A loop lysine, flexible and positively charged, stands out beside a helix bearing a tryptophan and a phenylalanine in this site on a bacterial RusA family crossover junction endodeoxyribonuclease. The binder was a helical miniprotein of 88 residues. Every structure and outcome here is a computational prediction, untested by experiment.

Target sequence: MWFEFLIPKRPVSLQTKNRKNLQSWKNFVCAEACKDWSGAPHSGNELHLTLIYLCDDDPVDVDNIIKPIQDALVGAIYDDDLLISDVESHRRPLTGVFDIAKHPVLLVDGILSGTECVYVRITDAQPLENYLI

Starting binder: NQLEELAERVENVDDEEDFDFFSWAVKFLAAYLQQKPSEKSAKLLADMAEAHFDYYEAEDDDDDDDDLDELFEKLKEKMKEAADFLKQ

Predicted complex (target, then binder):
Amino acid sequence: MWFEFLIPKRPVSLQTKNRKNLQSWKNFVCAEACKDWSGAPHSGNELHLTLIYLCDDDPVDVDNIIKPIQDALVGAIYDDDLLISDVESHRRPLTGVFDIAKHPVLLVDGILSGTECVYVRITDAQPLENYLI
Amino acid sequence: NQLEELAERVENVDDEEDFDFFSWAVKFLAAYLQQKPSEKSAKLLADMAEAHFDYYEAEDDDDDDDDLDELFEKLKEKMKEAADFLKQ
Repeated sequence: MWFEFLIPKRPVSLQTKNRKNLQSWKNFVCAEACKDWSGAPHSGNELHLTLIYLCDDDPVDVDNIIKPIQDALVGAIYDDDLLISDVESHRRPLTGVFDIAKHPVLLVDGILSGTECVYVRITDAQPLENYLI
Repeated sequence: NQLEELAERVENVDDEEDFDFFSWAVKFLAAYLQQKPSEKSAKLLADMAEAHFDYYEAEDDDDDDDDLDELFEKLKEKMKEAADFLKQ
């Protein structure tokens, strides 16, 4: 499996007390993914979720963006969030220096937009030893 | 029919309608749009979901009434566009 998409909005934190805002965020994330996703939700092998949050002032904590996005994709991209065995989450300021020649086109699009966004990639999980180099 | 009545009700609702109506209407339209999968229906769903999120994000930030009114009108517009698509 290899799938990517860009969420062109500041993410909602898992710690929010506003359940309505959190649910509307999850609906938006799912809808953005479904622009490019076709077919049935993935089932079978375990998956690796990569998040790159391009942030501005007062950013959401890098760990608090994971669960809302991961949950939003259940039933659309994959059958069950238990399939997500691996997660990496990165936060980088929009004002940082980026070597855009080495980055995926969607991530470059997010960088050039100048607005807060989250680049999402979903791939097959690798053997554990590949992550322990 | 239910879609024509929903579109008409959305057009006539004002700021005093509670959140439960809009949340229900967005979910209802999203479910109907998923039954007609296409590039156009996916964009209509995404636009409606974005307008819905934008409204509640602004409400959460306690934005002023003029900004909320503008976002509310955009949300109604996107819901109506989705409903009109489904009536075809």

In the starting model, binder helix 3 lay along the target helix running from K20 to K35 and also reached the target's loop residues K9, V12 and N18. Binder helix 2 met target K20. Each variant was built on and compared with the incumbent, the best design up to that point.

The first variant was F19E+H52K+Y56F. Binder F19 had rested on target K20 and H52 on target S24, while Y56 had grazed target N21 and S24. It scored far below the incumbent, and no reliable bound arrangement emerged. Replacing two contacting rings with charged side chains may have removed useful packing, but no single substitution can be blamed.

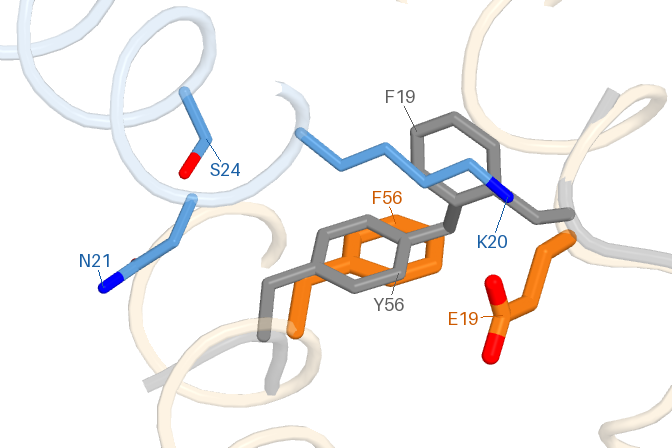
F19E and Y56F, laid onto the earlier design's pose near target K20, N21 and S24, with old side chains gray, new ones orange and target residues blue. Each close-up shows one of several predicted models, with close polar atoms joined by dashes; some don't hold up in repeat predictions, and the text doesn't count them.

In F19E+L45D+E50Y, the same change at F19 was joined by two in helix 3. Binder L45 had brushed target A31, and E50 had lain against target K9 and F28, forming a salt bridge with the lysine. This was a far poorer predicted binder, which could not be placed with confidence. Losing the bridge and putting carboxylates at two hydrophobic positions were both plausible costs.

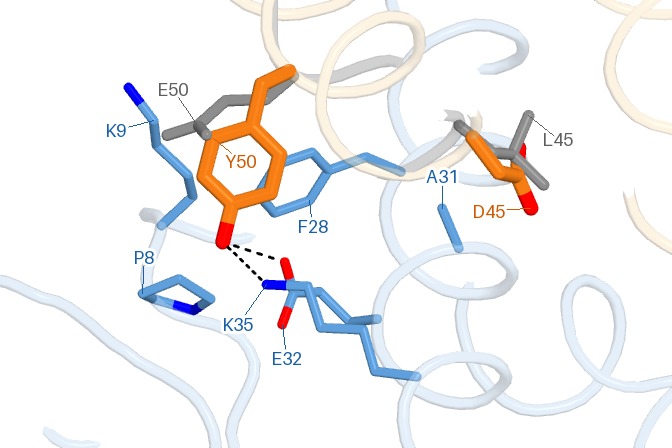
E50Y and L45D, with target K9, F28, A31, E32 and K35.

F53M+E57L altered binder F53, whose ring had sat among target K9, V12, S24, W25 and F28, and binder E57, which had hydrogen-bonded to target N21. The pair was expected to hurt greatly. With no dependable model of the complex, contacts could not show which substitution mattered.

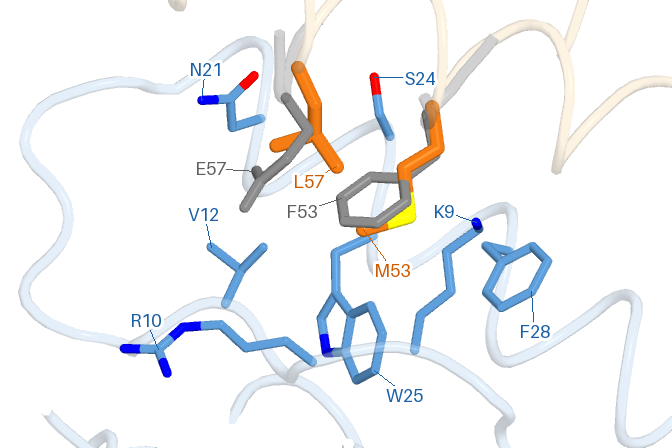
F53M and E57L, with target K9, V12, N21, W25 and F28.

E50Q alone exchanged the binder glutamate that paired with target K9 for a neutral amide of similar size. It scored far below the incumbent. Q50 still leaned on target F28 but no longer engaged K9. Elsewhere, binder A46 left target A31, Y56 settled on target S24, and D60 and the backbone of E57 reached target N21. Since the side chain's shape hardly changed, the missing charge was the likely cause.

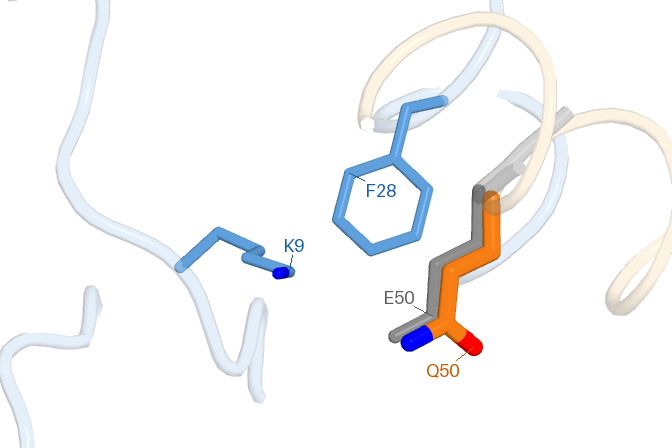
E50Q beside target K9 and F28.

E50A cut the same bridging glutamate back to a methyl group. This too was a much poorer predicted binder. Alanine kept contact with target F28 but lost K9, and binder A46 again parted from target A31. Touching F28 was apparently no replacement for the salt bridge.

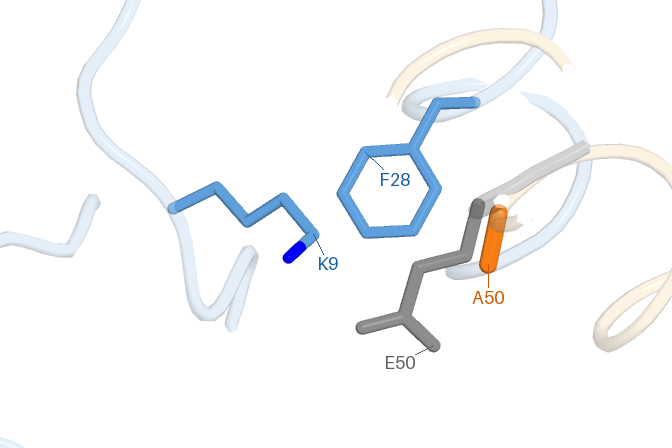
E50A beside target K9 and F28.

E57R reversed the charge of the binder residue that hydrogen-bonded to target N21. The variant scored about level with the incumbent and was not kept. The arginine lay against target R10 and hydrogen-bonded to its backbone, so one polar contact may simply have been traded for another of similar worth.

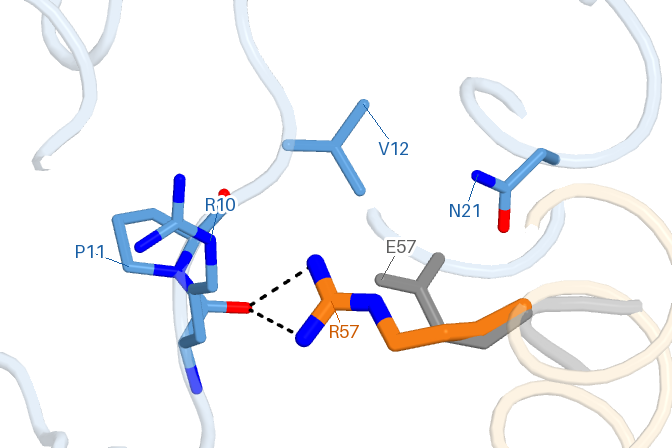
E57R with target R10, P11, V12 and N21.

D54Y replaced the binder's other salt-bridge partner for target K9. It was expected to hurt badly. The tyrosine still touched and hydrogen-bonded to K9, and new contacts formed from binder F19 to target Q23 and from V26 and H52 to target N27. However, binder E50 lost its packing on K9, as did A46 on target A31. A neutral ring probably served the lysine less well than a compact carboxylate, despite the gains elsewhere.

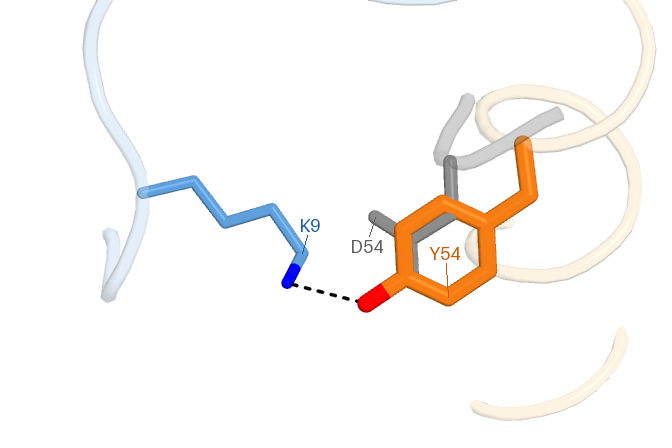
D54Y beside target K9.

F19Y+E57G added a hydroxyl to the binder ring on target K20 and removed the side chain that reached target N21. The result was a poorer predicted binder. Y19 kept its packing and gained a hydrogen bond to the K20 backbone, whereas G57 scarcely met N21. Glycine tends to destabilize helices, which may have outweighed the new bond, although the two effects were not separated.

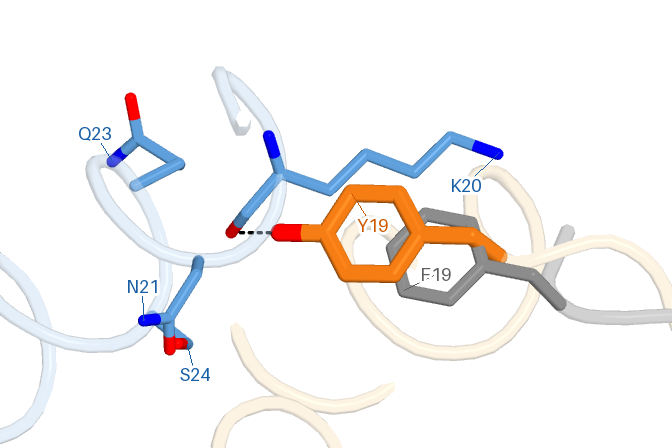
F19Y with target K20, N21, Q23 and S24.

F53M then appeared alone, changing the binder ring lodged between target K9, V12, S24, W25 and F28. It scored far below the incumbent, with no trustworthy binding mode. This substitution was therefore enough to cause a large loss without E57L. Methionine is hydrophobic, but its flexible chain probably filled the hollow less well than a flat, rigid ring.

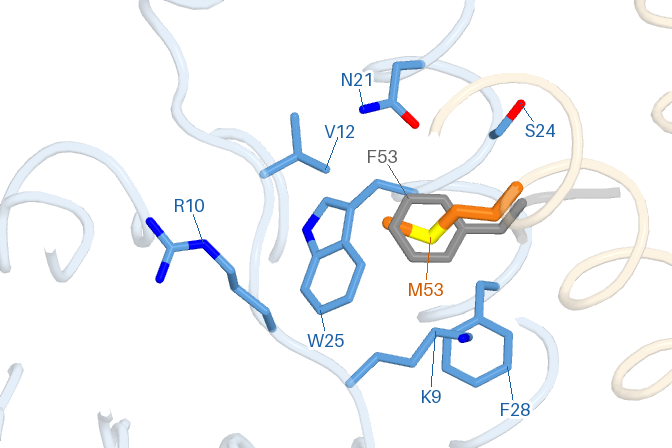
F53M among target K9, V12, S24, W25 and F28.

E50Q+E57K removed two binder acids, the partners of target K9 and N21 respectively. The combination was expected to hurt severely, and its position on the target was uncertain. E50Q had already been costly alone, and extra positive charge near target K9 and R10 may have added to the damage.

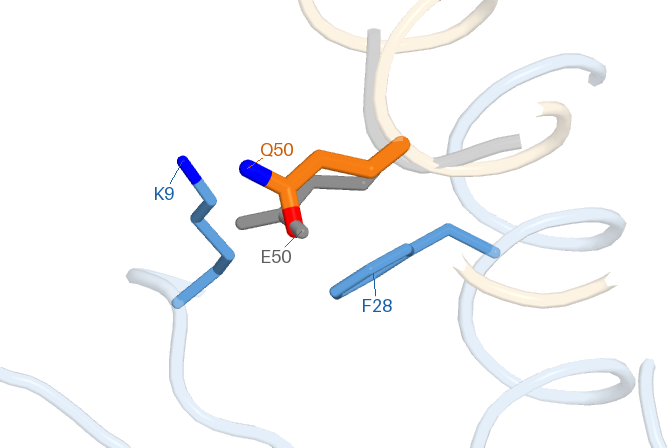
E50Q with target K9 and F28.

A42L enlarged a binder alanine that had only skimmed target C34 and K35. The variant was neither a better nor a poorer predicted binder, so the starting design remained the incumbent. Leucine did settle against C34, but that contact at the rim of the site seemed to add little.

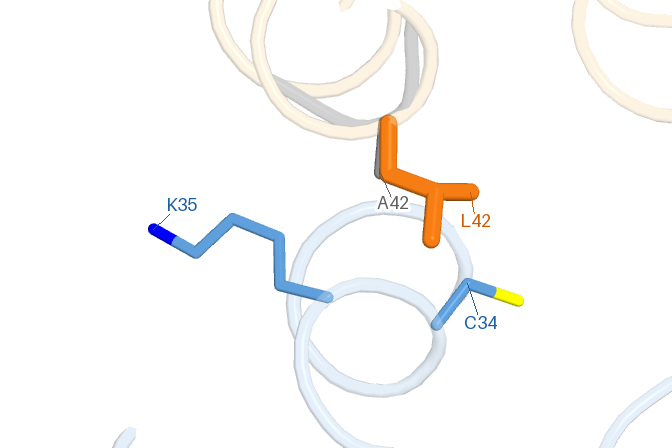
A42L beside target C34 and K35.

A30L made the same exchange on binder helix 2, where the alanine had no lasting contact with the target. It scored above the incumbent and was carried forward. L30 reached target A31, binder V26 closed against target N27, and binder Q34 hydrogen-bonded to the backbone of target G75. The leucine probably filled a gap and helped seat more of helix 2 on the target.

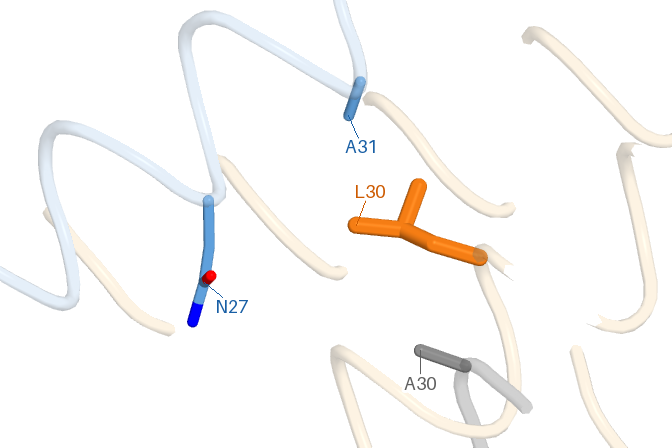
A30L with target N27 and A31.

On that background came V26S+L33Y+L45M. Binder V26 had pressed on target N27, while L33 and L45 had only brushed target C34 and A31, respectively. The set was expected to hurt. S26 hardly reached N27, Y33 and M45 stayed marginal, and the bond from binder Q34 to target G75 disappeared. Shrinking the valine may have loosened helix 2, though the other substitutions could have contributed.

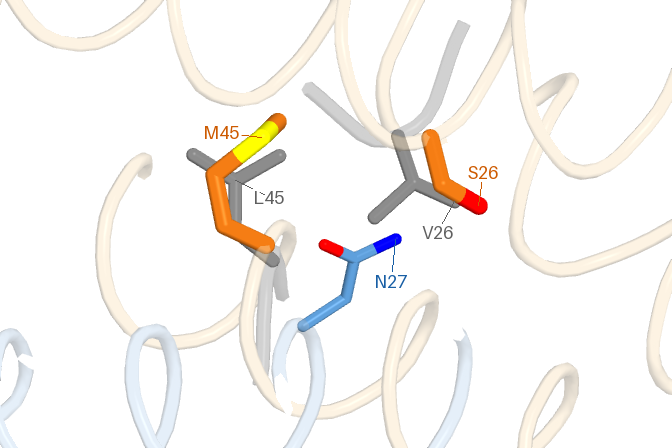
V26S and L45M, with target N27.

V26I+E50D+F53M changed the binder valine on target N27, the glutamate bridging to target K9, and the ring beside target W25 and F28. It scored far below the incumbent. I26 kept N27 and D50 kept the salt bridge, but M53 did not reach target V12. Binder L30 shifted from target A31 to C34, Q34 switched from the backbone of target G75 to that of A76, S23 bonded to target N27, and A46 lost target K35. F53M was the likeliest cause given its effect alone, leaving open whether aspartate suits position 50.

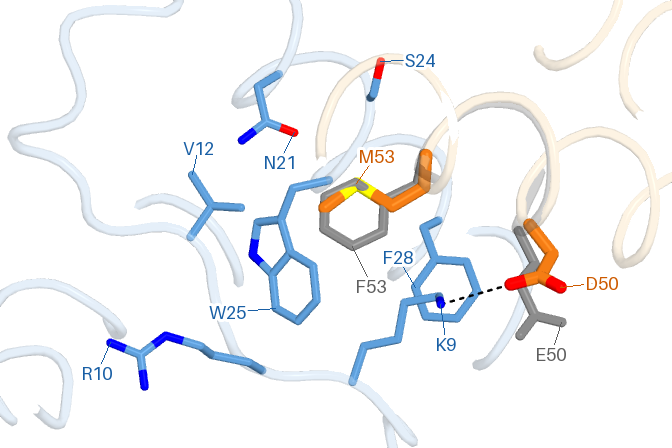
F53M and E50D, with target K9, V12, S24, W25 and F28.

A42E+F53Y+D54N put an acid where binder A42 had skimmed target C34 and K35, added a hydroxyl to the ring beside target W25, and neutralized a partner of target K9. This was a far poorer predicted binder, for which no convincing complex was found. Burying a hydroxyl or losing the salt bridge could each account for that, so tyrosine at 53 could not be judged on its own.

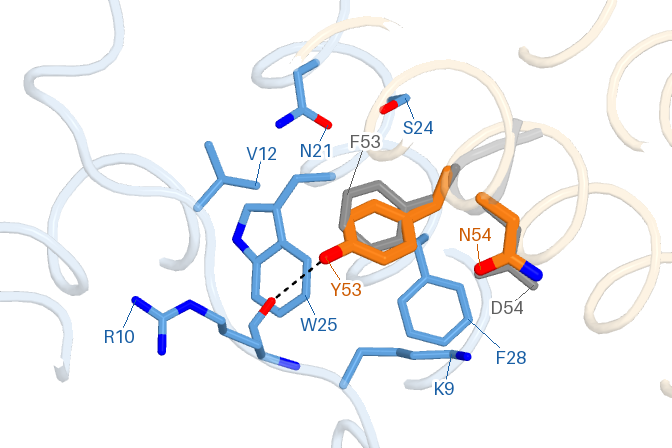
F53Y and D54N, with target K9, R10, V12, W25 and F28.

F53M+Y56R replaced two binder aromatics, F53 in its hollow and Y56, which in this incumbent rested on target K20 and S24. The pair was expected to hurt greatly and gave no reliable placement. That matched the other variants containing F53M and revealed little about arginine at 56.

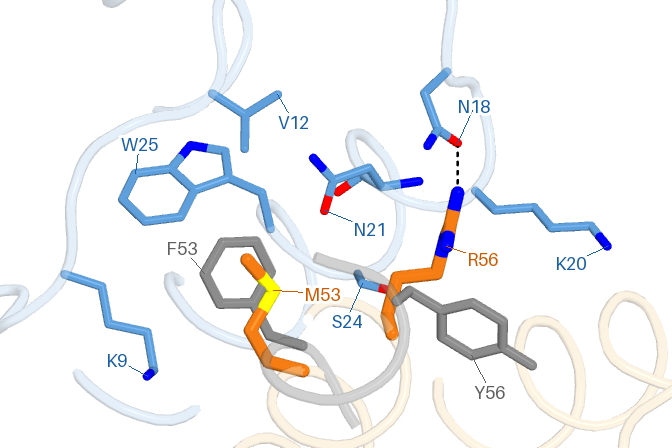
F53M and Y56R, with target K9, V12, K20, S24 and W25.

S23N+L45V involved two lightly engaged binder residues, S23 near target Q23 and N27, and L45 near target A31. The variant scored far above the incumbent and took its place. Binder N23 hydrogen-bonded to target N27, while V45 remained peripheral. Asparagine reaches farther than serine and can both donate and accept hydrogen bonds, which offers a likely explanation, although L45V may have shared in the gain.

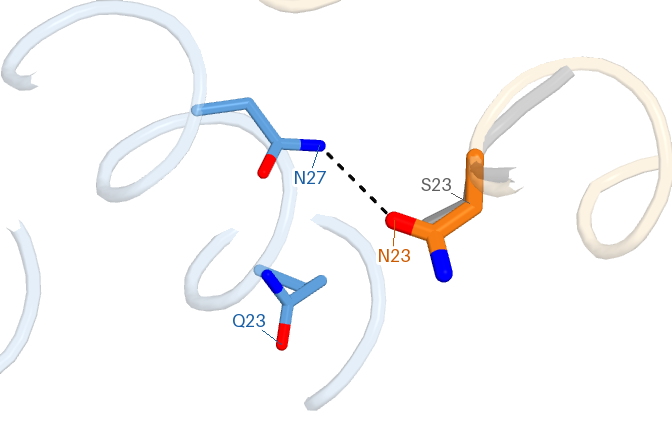
S23N with target Q23 and N27.

In K27Q+H52S+L75V, binder K27 had grazed target Q23 and N27, H52 had rested on target S24, and L75 on helix 4 had made no persistent target contact. This was a better predicted binder, and all three substitutions were kept. Binder Q27 remained marginal, S52 only skimmed S24, and V75 stayed out of the interface, while binder L30 gained target C34. These contacts did not clearly explain the improvement. Removing a positive charge near a lysine-rich surface may have helped.

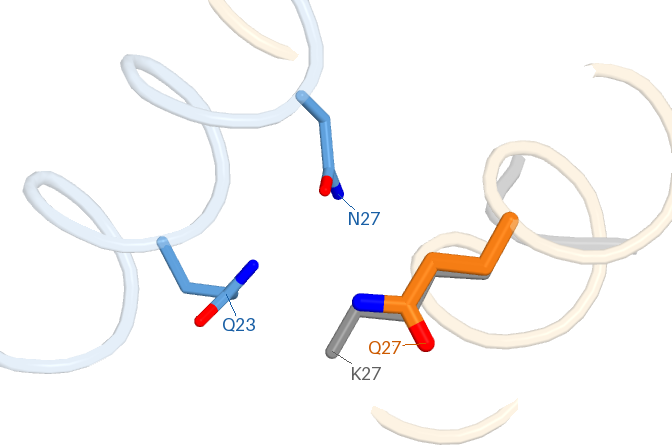
K27Q with target Q23 and N27.

A46E+A49W+Y56G changed binder A46, which had fitted against target A31 and K35, A49, which had lain on target F28, and Y56, which had covered target K20 and S24. It scored far below the incumbent and could not be confidently positioned. The alanines probably occupied spaces too tight for large side chains, and glycine may have weakened the helix as well as removing a ring.

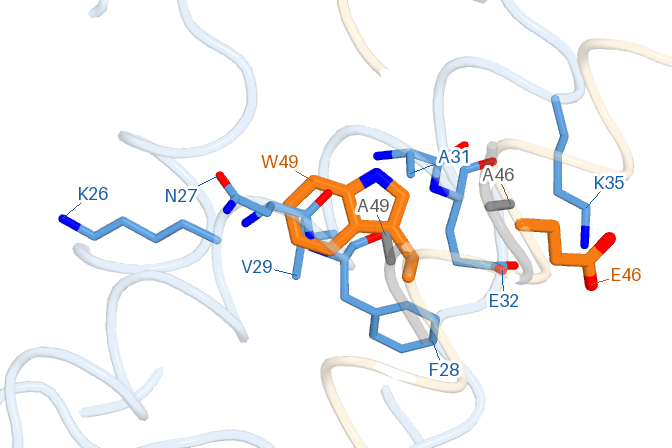
A49W and A46E, laid onto the earlier design's pose near target F28, A31, E32 and K35.

The best design overall carried S23N+K27Q+A30L+L45V+H52S+L75V and was a far better predicted binder than the starting design.

Final binder: NQLEELAERVENVDDEEDFDFFNWAVQFLLAYLQQKPSEKSAKLVADMAEASFDYYEAEDDDDDDDDLDELFEKVKEKMKEAADFLKQ

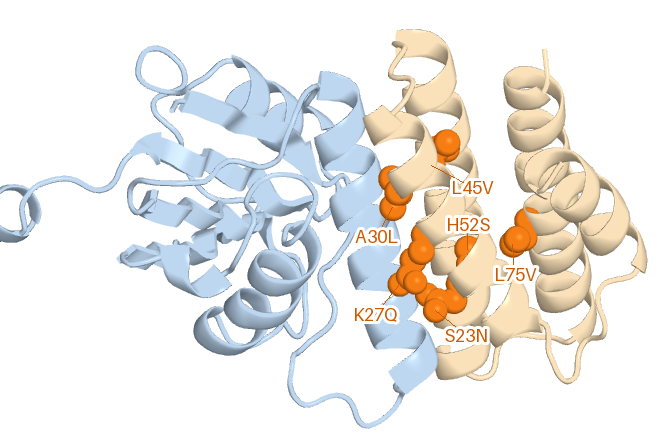
The whole final complex, with the target pale blue, the binder pale orange and the side chains that differ from the start as orange spheres.

For this target, the predictions favored a binder whose helix 3 places phenylalanine at 53 among target V12, S24, W25 and F28, with the acids E50 and D54 both paired with target K9. These positions had the firmest support, since a single substitution at each was expected to hurt greatly. The models also favored keeping small residues at binder positions 46 and 49, facing target A31 and F28, and aromatics at 19 and 56, near target K20, though that evidence came only from combined substitutions.

Each predicted gain came with added contact from binder helix 2. Leucine at 30 against target A31 was expected to help on its own, while asparagine at 23 and valine at 26, both meeting target N27, were supported less directly. Binder positions 42 and 57 tolerated leucine and arginine, respectively, without benefit. The predictions argued against neutralizing either partner of target K9, swapping the central ring for methionine and, more tentatively, crowding the close-fitting alanines or putting glycine in helix 3.